# Engineering an antibody Fv against a Neolewinella LytTR regulator

The target is a LytTR family transcriptional regulator from Neolewinella. The site is a patch of strands and adjoining loops with aromatic, polar and charged side chains.

Target sequence: MAFQSGQLTITSDPRSPDPRRDRIYVHYKKRMTRIMTSEIRYVEANRAYCHLVTTDGREFTLSLSLGALERQLPQGNIIRIHRSYLANVLHIDGIGDKALRTGKKTLPLSRNCREELFRRIRVIGKG

Starting Fv: VH: QVQLVQSGAEVKKPGASVKVSCKASGYDIVDYGVSWVRQAPGQGIEWMGWILRRFGVKNYAQKVQGRVTMTTDRSTSTAYMDLRSLRSDDTAVYYCARTVYNPADDDDESFGMDVWGQGTTVTVSS VL: DVVMTQSPLSLPVTLGQPASISCRSSQSVVDDDGFTLLNWFQQRPGQSPRRLIYKASDRASGVPDRFSGSGSGTDFTLKISRVEAEDVGFYYCMQMLGTTDTFGGGTKVEIK

This is the structural model for those sequences.
Amino acid sequence: MAFQSGQLTITSDPRSPDPRRDRIYVHYKKRMTRIMTSEIRYVEANRAYCHLVTTDGREFTLSLSLGALERQLPQGNIIRIHRSYLANVLHIDGIGDKALRTGKKTLPLSRNCREELFRRIRVIGKG
Amino acid sequence: QVQLVQSGAEVKKPGASVKVSCKASGYDIVDYGVSWVRQAPGQGIEWMGWILRRFGVKNYAQKVQGRVTMTTDRSTSTAYMDLRSLRSDDTAVYYCARTVYNPADDDDESFGMDVWGQGTTVTVSS
Amino acid sequence: DVVMTQSPLSLPVTLGQPASISCRSSQSVVDDDGFTLLNWFQQRPGQSPRRLIYKASDRASGVPDRFSGSGSGTDFTLKISRVEAEDVGFYYCMQMLGTTDTFGGGTKVEIK
């Protein structure tokens, strides 16, 4: 519905979430399971597996490399913070010199990933 | 201090099973991989498999696939390797090792099997 | 599986002299991030293995600086700059790229 010049005009141009950008589907227990990207807290890699943890504590182990997962994720707030970790910027609660905190989890933060992280957040400077 | 302590020596007959334990102290067993290897008398080291508890995944060497099960019990901080249908050529010293795959940064972590158990001799004879 | 081939199988050395052990892999053991996933272990007589070198060239904590590793791709070398009596034993390379781990056949270092 749109308004122009004091008239009520109804349009058929609905605005809706883009399901290719706000969610992913993963193979889990014989089914494809939806995970909203906003629900992803972090991803940890080990060998050829990724362990994805959601904000409500669900855990998914995926059989692919971190780089492969990173390339398939929609562009957004999930970024590389370490050779073995992705983190969702929306859920970072604290940032230290070599680590960051997301909920109760502490994750390593590599030096070469700090610049990109700090581009994505607002830091209040010393006055 | 980080330490892996394995169960004692075992003598088994062909066809039996053996379950070797590996108790971890000084760290949380779910944060690292556990690898199992064996060494037959006078021979080199043979990889048997690994388990990644937090990821819920494991992988076994093809030579023992179908006869081996690797598990962990976080409440007792213990990893187990259960080898079934024993043969005389399973006679070996069995080792567990903590596996580090994800170094944290430049001045800290290492890849590989950084801490080893003392070994468990398993002898299979009639 | 990646095959790891060590040479020599037996290495008699004189105390105080250098020793060099070669390890070759049947394929590259470099991961997507450029890390070389090759380790070296020492096994003294009657003992469990001990990690000496990780990532082909990084010395593990507590390992004397007479031990060094080098190489890339598929060719790797462990060097002992001056062999001591305590260095007698077996040395193994191991790769851990992917989902399987494989050891070289081992090199026996002994004092001649």

Every structure and binding outcome here is computed, with nothing measured. Binder residues are marked HC (heavy chain) or LC (light chain), and unmarked residues belong to the target. Numbering runs sequentially along each chain. Each variant is built on the best design so far, the incumbent.

## CDR-H3 and the Arg83 patch

The binder bearing HC p.Pro103Met and HC p.Asp107Glu is predicted to stick to the target better than the starting Fv. HC Pro103 only grazes His82, and methionine grazes Ser84 as well. HC Glu107 gives up the aspartate's salt bridge to Lys98, while HC Asn102 loses its hydrogen bond to Ser84 and HC Phe111 leaves Arg83. These contacts don't explain the gain, but both substitutions carry forward.

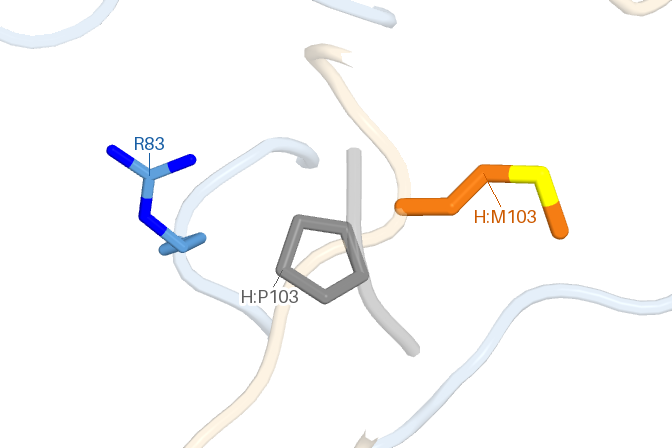
HC p.Pro103Met near Arg83, with the old side chain gray, the new one orange and the target blue. Throughout, dashed lines are the polar contacts of just the one model drawn; the text counts only contacts that most of the models share.

Swapped into the incumbent, HC p.Phe111Tyr and LC p.Asp31Leu impair predicted binding. The tyrosine skims Arg83, where phenylalanine has no stable contact, and leucine cannot keep the aspartate's salt bridge to that arginine. The bridge from HC Arg54 to Glu44 also goes, as does the contact of LC Thr99 with Tyr49, so several losses may add up.

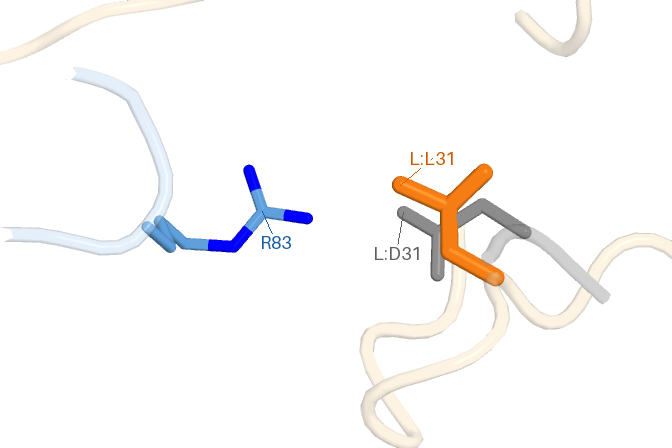
LC p.Asp31Leu beside target Arg83.

## CDR-H2 and the surface around Asn46

What HC p.Leu52Phe and HC p.Asp105Arg do, basically, is reduce predicted binding sharply. Phenylalanine rests against Asn46 as leucine does. In CDR-H3, arginine loses the aspartate's faint contacts with His82, Arg83 and Ser110. Extra bulk at Asn46 or a positive charge near Arg83 could be responsible.

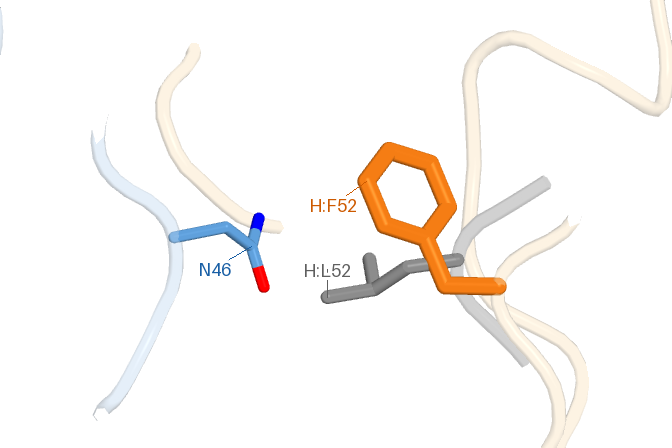
HC p.Leu52Phe beside target Asn46.

The variant bearing HC p.Trp50Phe and HC p.Tyr101Ile is predicted to bind far worse than the incumbent. The smaller ring at HC 50 still meets Arg47 and Tyr49, but isoleucine in CDR-H3 keeps only Asn46, whereas tyrosine also covers Arg47. LC Gly98 loses its backbone hydrogen bond to Arg47 too. New contacts from LC Met96 to Arg47 and LC Asp32 to Arg71 apparently cannot compensate.

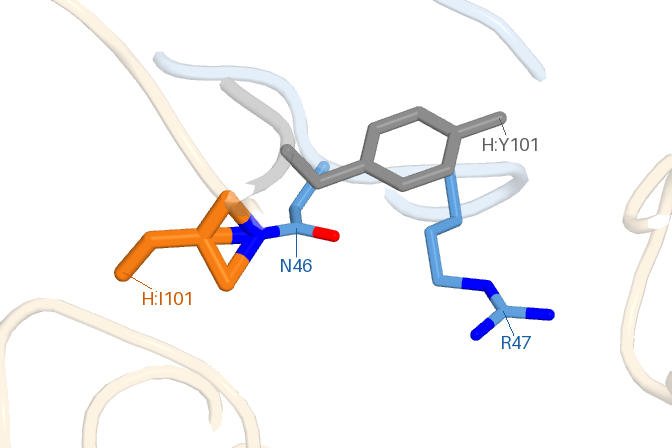
HC p.Tyr101Ile with target Asn46 and Arg47.

Introduced into the incumbent, HC p.Phe55Tyr and LC p.Asp33Glu weaken modelled binding. HC Phe55 lies across Glu44, Ala45, Asn46, Tyr49, Cys50, His51 and Thr61. Tyrosine keeps most of that footprint and hydrogen bonds to Glu44, but HC Arg54 loses its salt bridge there, perhaps displaced by the hydroxyl. The longer LC Glu33 still leans on Arg83 but moves its salt bridge from that residue to Arg80.

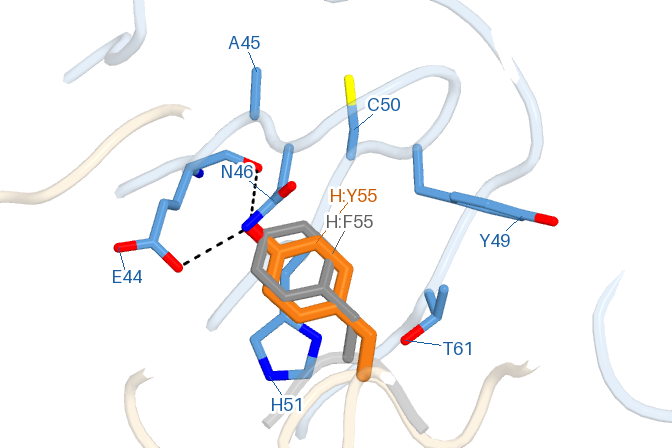
HC p.Phe55Tyr among target residues including Glu44, Tyr49, His51 and Thr61.

What HC p.Leu52Ser and LC p.Phe35Tyr do is cut predicted binding steeply. Serine hardly reaches Asn46, which leucine sits against, while either ring in CDR-L1 lies on Arg83. HC Phe55 loses its packing with Thr61, and HC Asn102 its hydrogen bond to the Ala45 backbone. Despite new hydrogen bonds to Tyr49 and Arg47, the surface around Asn46 seems less well supported.

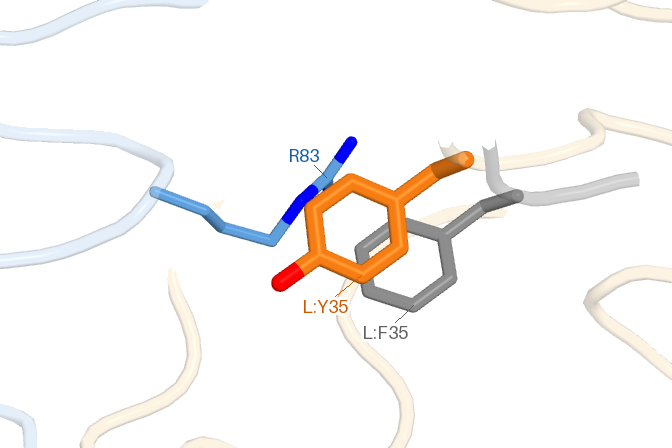
LC p.Phe35Tyr beside target Arg83.

## The loops facing Arg47 and Tyr49

The binder bearing HC p.Ala104Ile and LC p.Thr99Asn is expected to hold the target better than the incumbent. In this model isoleucine only brushes His82, where alanine makes a backbone hydrogen bond. In CDR-L3, threonine's contact with Tyr49 gives way to a hydrogen bond from asparagine to the Ala48 backbone. An amide suits exposed backbone, though either substitution could supply the gain. Both are kept.

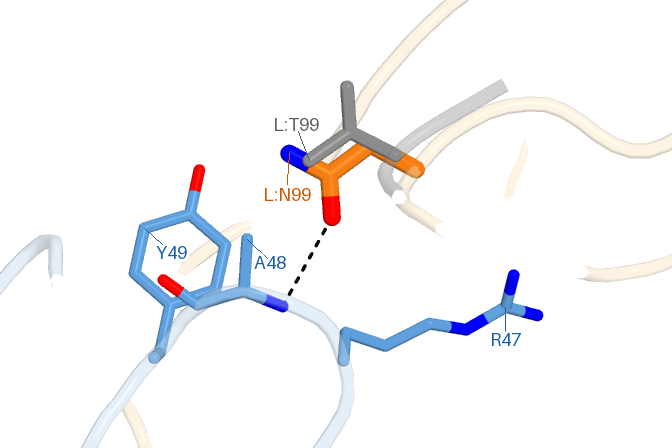
LC p.Thr99Asn with target Arg47, Ala48 and Tyr49.

Swapped into the incumbent, HC p.Gly33Glu and LC p.Asp31Met boost predicted binding. Glycine in CDR-H1 has no lasting contact, whereas glutamate hydrogen bonds to Asn46 and lies along Arg47, forming a salt bridge. Hydrogen bonds also appear from HC Asn59 to Tyr49, HC Asn102 to Ser84 and the HC Met103 backbone to His82. Together these plausibly outweigh the Arg83 salt bridge that methionine forfeits. This becomes the incumbent.

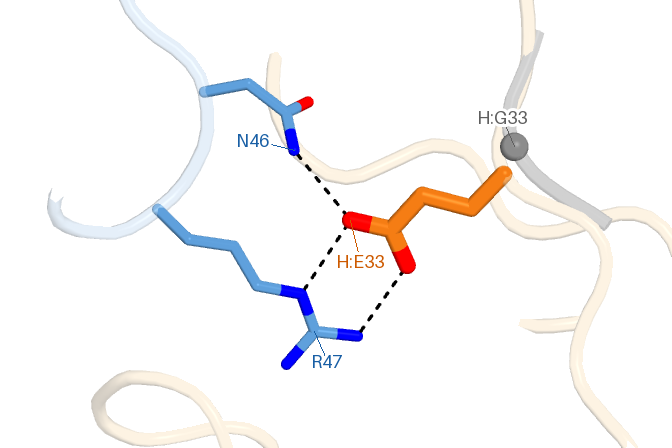
HC p.Gly33Glu with target Asn46 and Arg47.

What HC p.Val57Ile and LC p.Thr100Gln do, basically, is reduce computed binding. Isoleucine touches Tyr49 just as valine does, and glutamine loses only threonine's glancing contact with Arg47. The contacts offer no clear explanation.

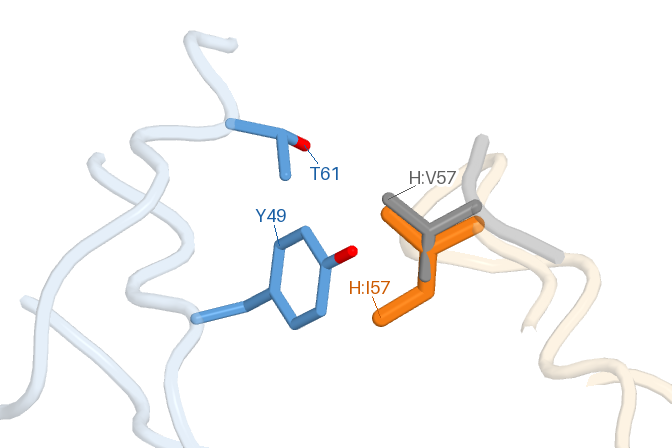
HC p.Val57Ile with target Tyr49 and Thr61.

The variant bearing HC p.Glu33Ser and LC p.Asp33Trp is predicted to stick less well than the incumbent. Serine loses all of the glutamate's contacts with Asn46 and Arg47. Tryptophan spreads over Arg80, His82, Arg83 and Cys113 but sacrifices the aspartate's bridge to Arg83. The added surface seems a poor trade for charge pairing at both arginines.

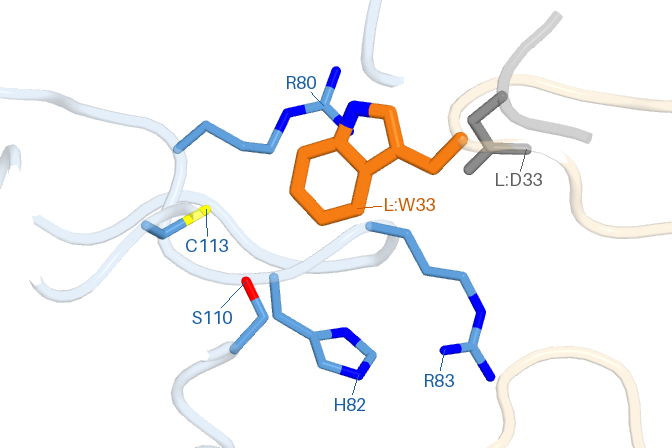
LC p.Asp33Trp with target Arg80, His82, Arg83, Ser110 and Cys113.

Placed in the incumbent, HC p.Asn59Trp and HC p.Glu107Asp impair modelled binding. Tryptophan replaces asparagine's hydrogen bond to Tyr49 with plain packing, and the restored aspartate lacks glutamate's light touch on Lys98. Tyr49 may prefer a polar partner here, although the reversion could also contribute.

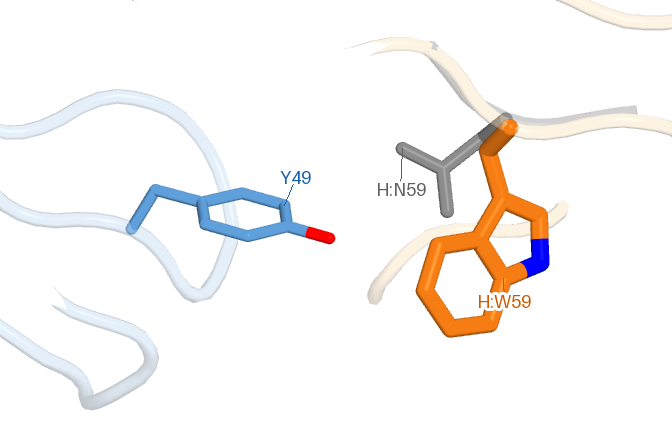
HC p.Asn59Trp beside target Tyr49.

## The strand face and the CDR-H3 edge

What HC p.Glu33Gly and HC p.Phe55Leu do is lower predicted binding greatly. Glycine gives up the hold on Asn46 and Arg47. Leucine keeps Tyr49, His51 and Thr61 but loses the ring's contacts with Glu44, Ala45, Asn46 and Cys50, suggesting that a branched chain covers this face less well than a flat ring.

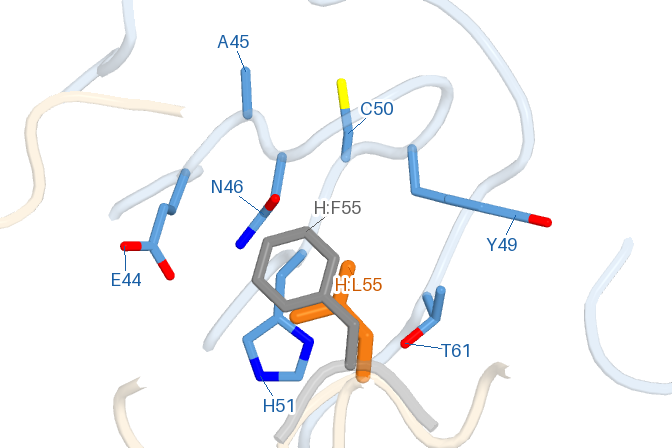
HC p.Phe55Leu among target residues including Glu44, Asn46, Tyr49 and Thr61.

The binder bearing HC p.Leu52Asn and LC p.Met31Glu is expected to bind worse than the incumbent. Asparagine retains little of leucine's contact with Asn46, and HC Phe55 comes away from Thr61. Glutamate restores a salt bridge to Arg83, which methionine only skims, but that apparently does not offset the disturbance in CDR-H2.

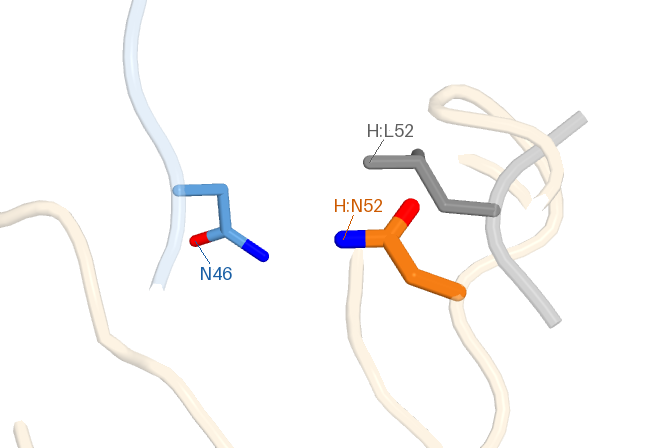
HC p.Leu52Asn beside target Asn46.

Swapped into the incumbent, HC p.Phe55Ser and HC p.Asn59Met severely impair predicted binding. Serine keeps only Thr61 from the ring's broad footprint, and methionine loses the hydrogen bond to Tyr49. HC Glu33 also loses its hydrogen bond to Asn46, so the damage appears to spread to a neighbouring loop.

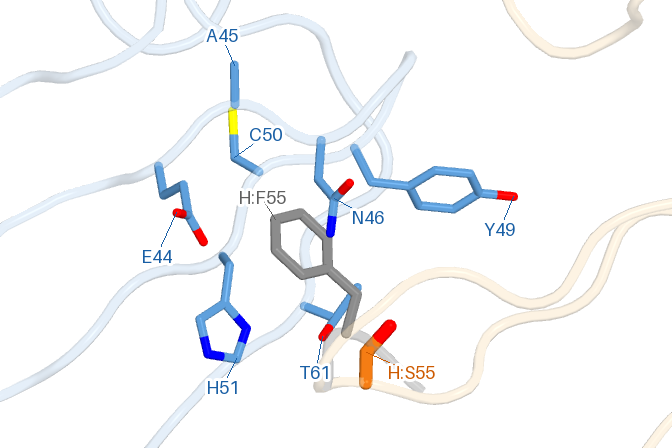
HC p.Phe55Ser among target residues including Asn46, Tyr49, His51 and Thr61.

What HC p.Tyr101Trp and HC p.Ile104Leu do, basically, is leave predicted binding about where it is. Tryptophan preserves tyrosine's contact with Arg47 and adds Asn46. Leucine rests on Pro108 and makes a backbone hydrogen bond to His82, as isoleucine now does in the incumbent. Both look like conservative exchanges, and neither is carried forward.

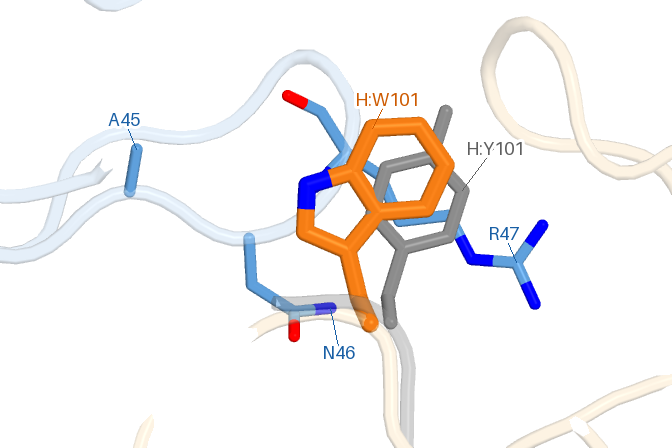
HC p.Tyr101Trp with target Ala45, Asn46 and Arg47.

## The whole interface

The best design combines HC p.Gly33Glu, HC p.Pro103Met, HC p.Ala104Ile, HC p.Asp107Glu, LC p.Asp31Met and LC p.Thr99Asn. It is predicted to bind far better than the starting Fv, with a confidently modelled interface.

Final Fv: VH: QVQLVQSGAEVKKPGASVKVSCKASGYDIVDYEVSWVRQAPGQGIEWMGWILRRFGVKNYAQKVQGRVTMTTDRSTSTAYMDLRSLRSDDTAVYYCARTVYNMIDDEDESFGMDVWGQGTTVTVSS VL: DVVMTQSPLSLPVTLGQPASISCRSSQSVVMDDGFTLLNWFQQRPGQSPRRLIYKASDRASGVPDRFSGSGSGTDFTLKISRVEAEDVGFYYCMQMLGNTDTFGGGTKVEIK

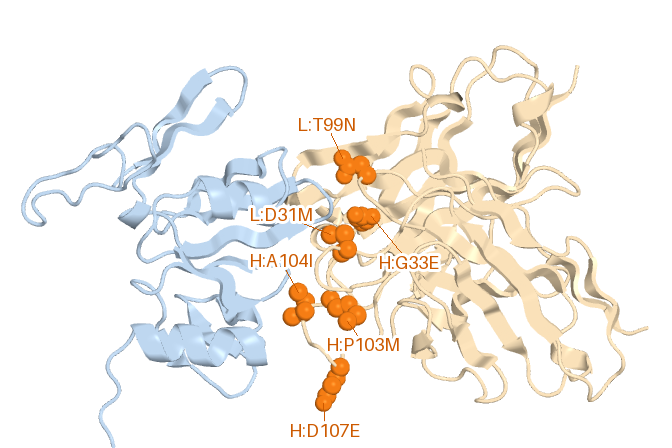
The final complex, with the target pale blue, the binder pale orange and side chains that differ from the start as orange spheres.

Because substitutions come in pairs, preferences at single positions remain inferences. The predictions favor surrounding Arg47 with acids (HC Glu33, LC Asp101) and large aromatics (HC Trp50, and tyrosine or tryptophan at HC 101). On the strands they favor phenylalanine at HC 55, leucine at HC 52 and valine at HC 57, with HC Arg54 paired to Glu44. Asparagines at HC 59 and LC 99 supply hydrogen bonds to Tyr49 and the Ala48 backbone, and isoleucine or leucine at HC 104 suits Pro108. At Arg83, the models favor keeping LC Asp33 and LC Phe35, while the salt bridge from LC 31 appears expendable.

They argue against shrinking or hydroxylating HC Phe55, making HC 52 polar or aromatic, trimming the aromatics around Arg47, and trading the polar contacts of HC 59 or LC 33 for hydrophobic bulk.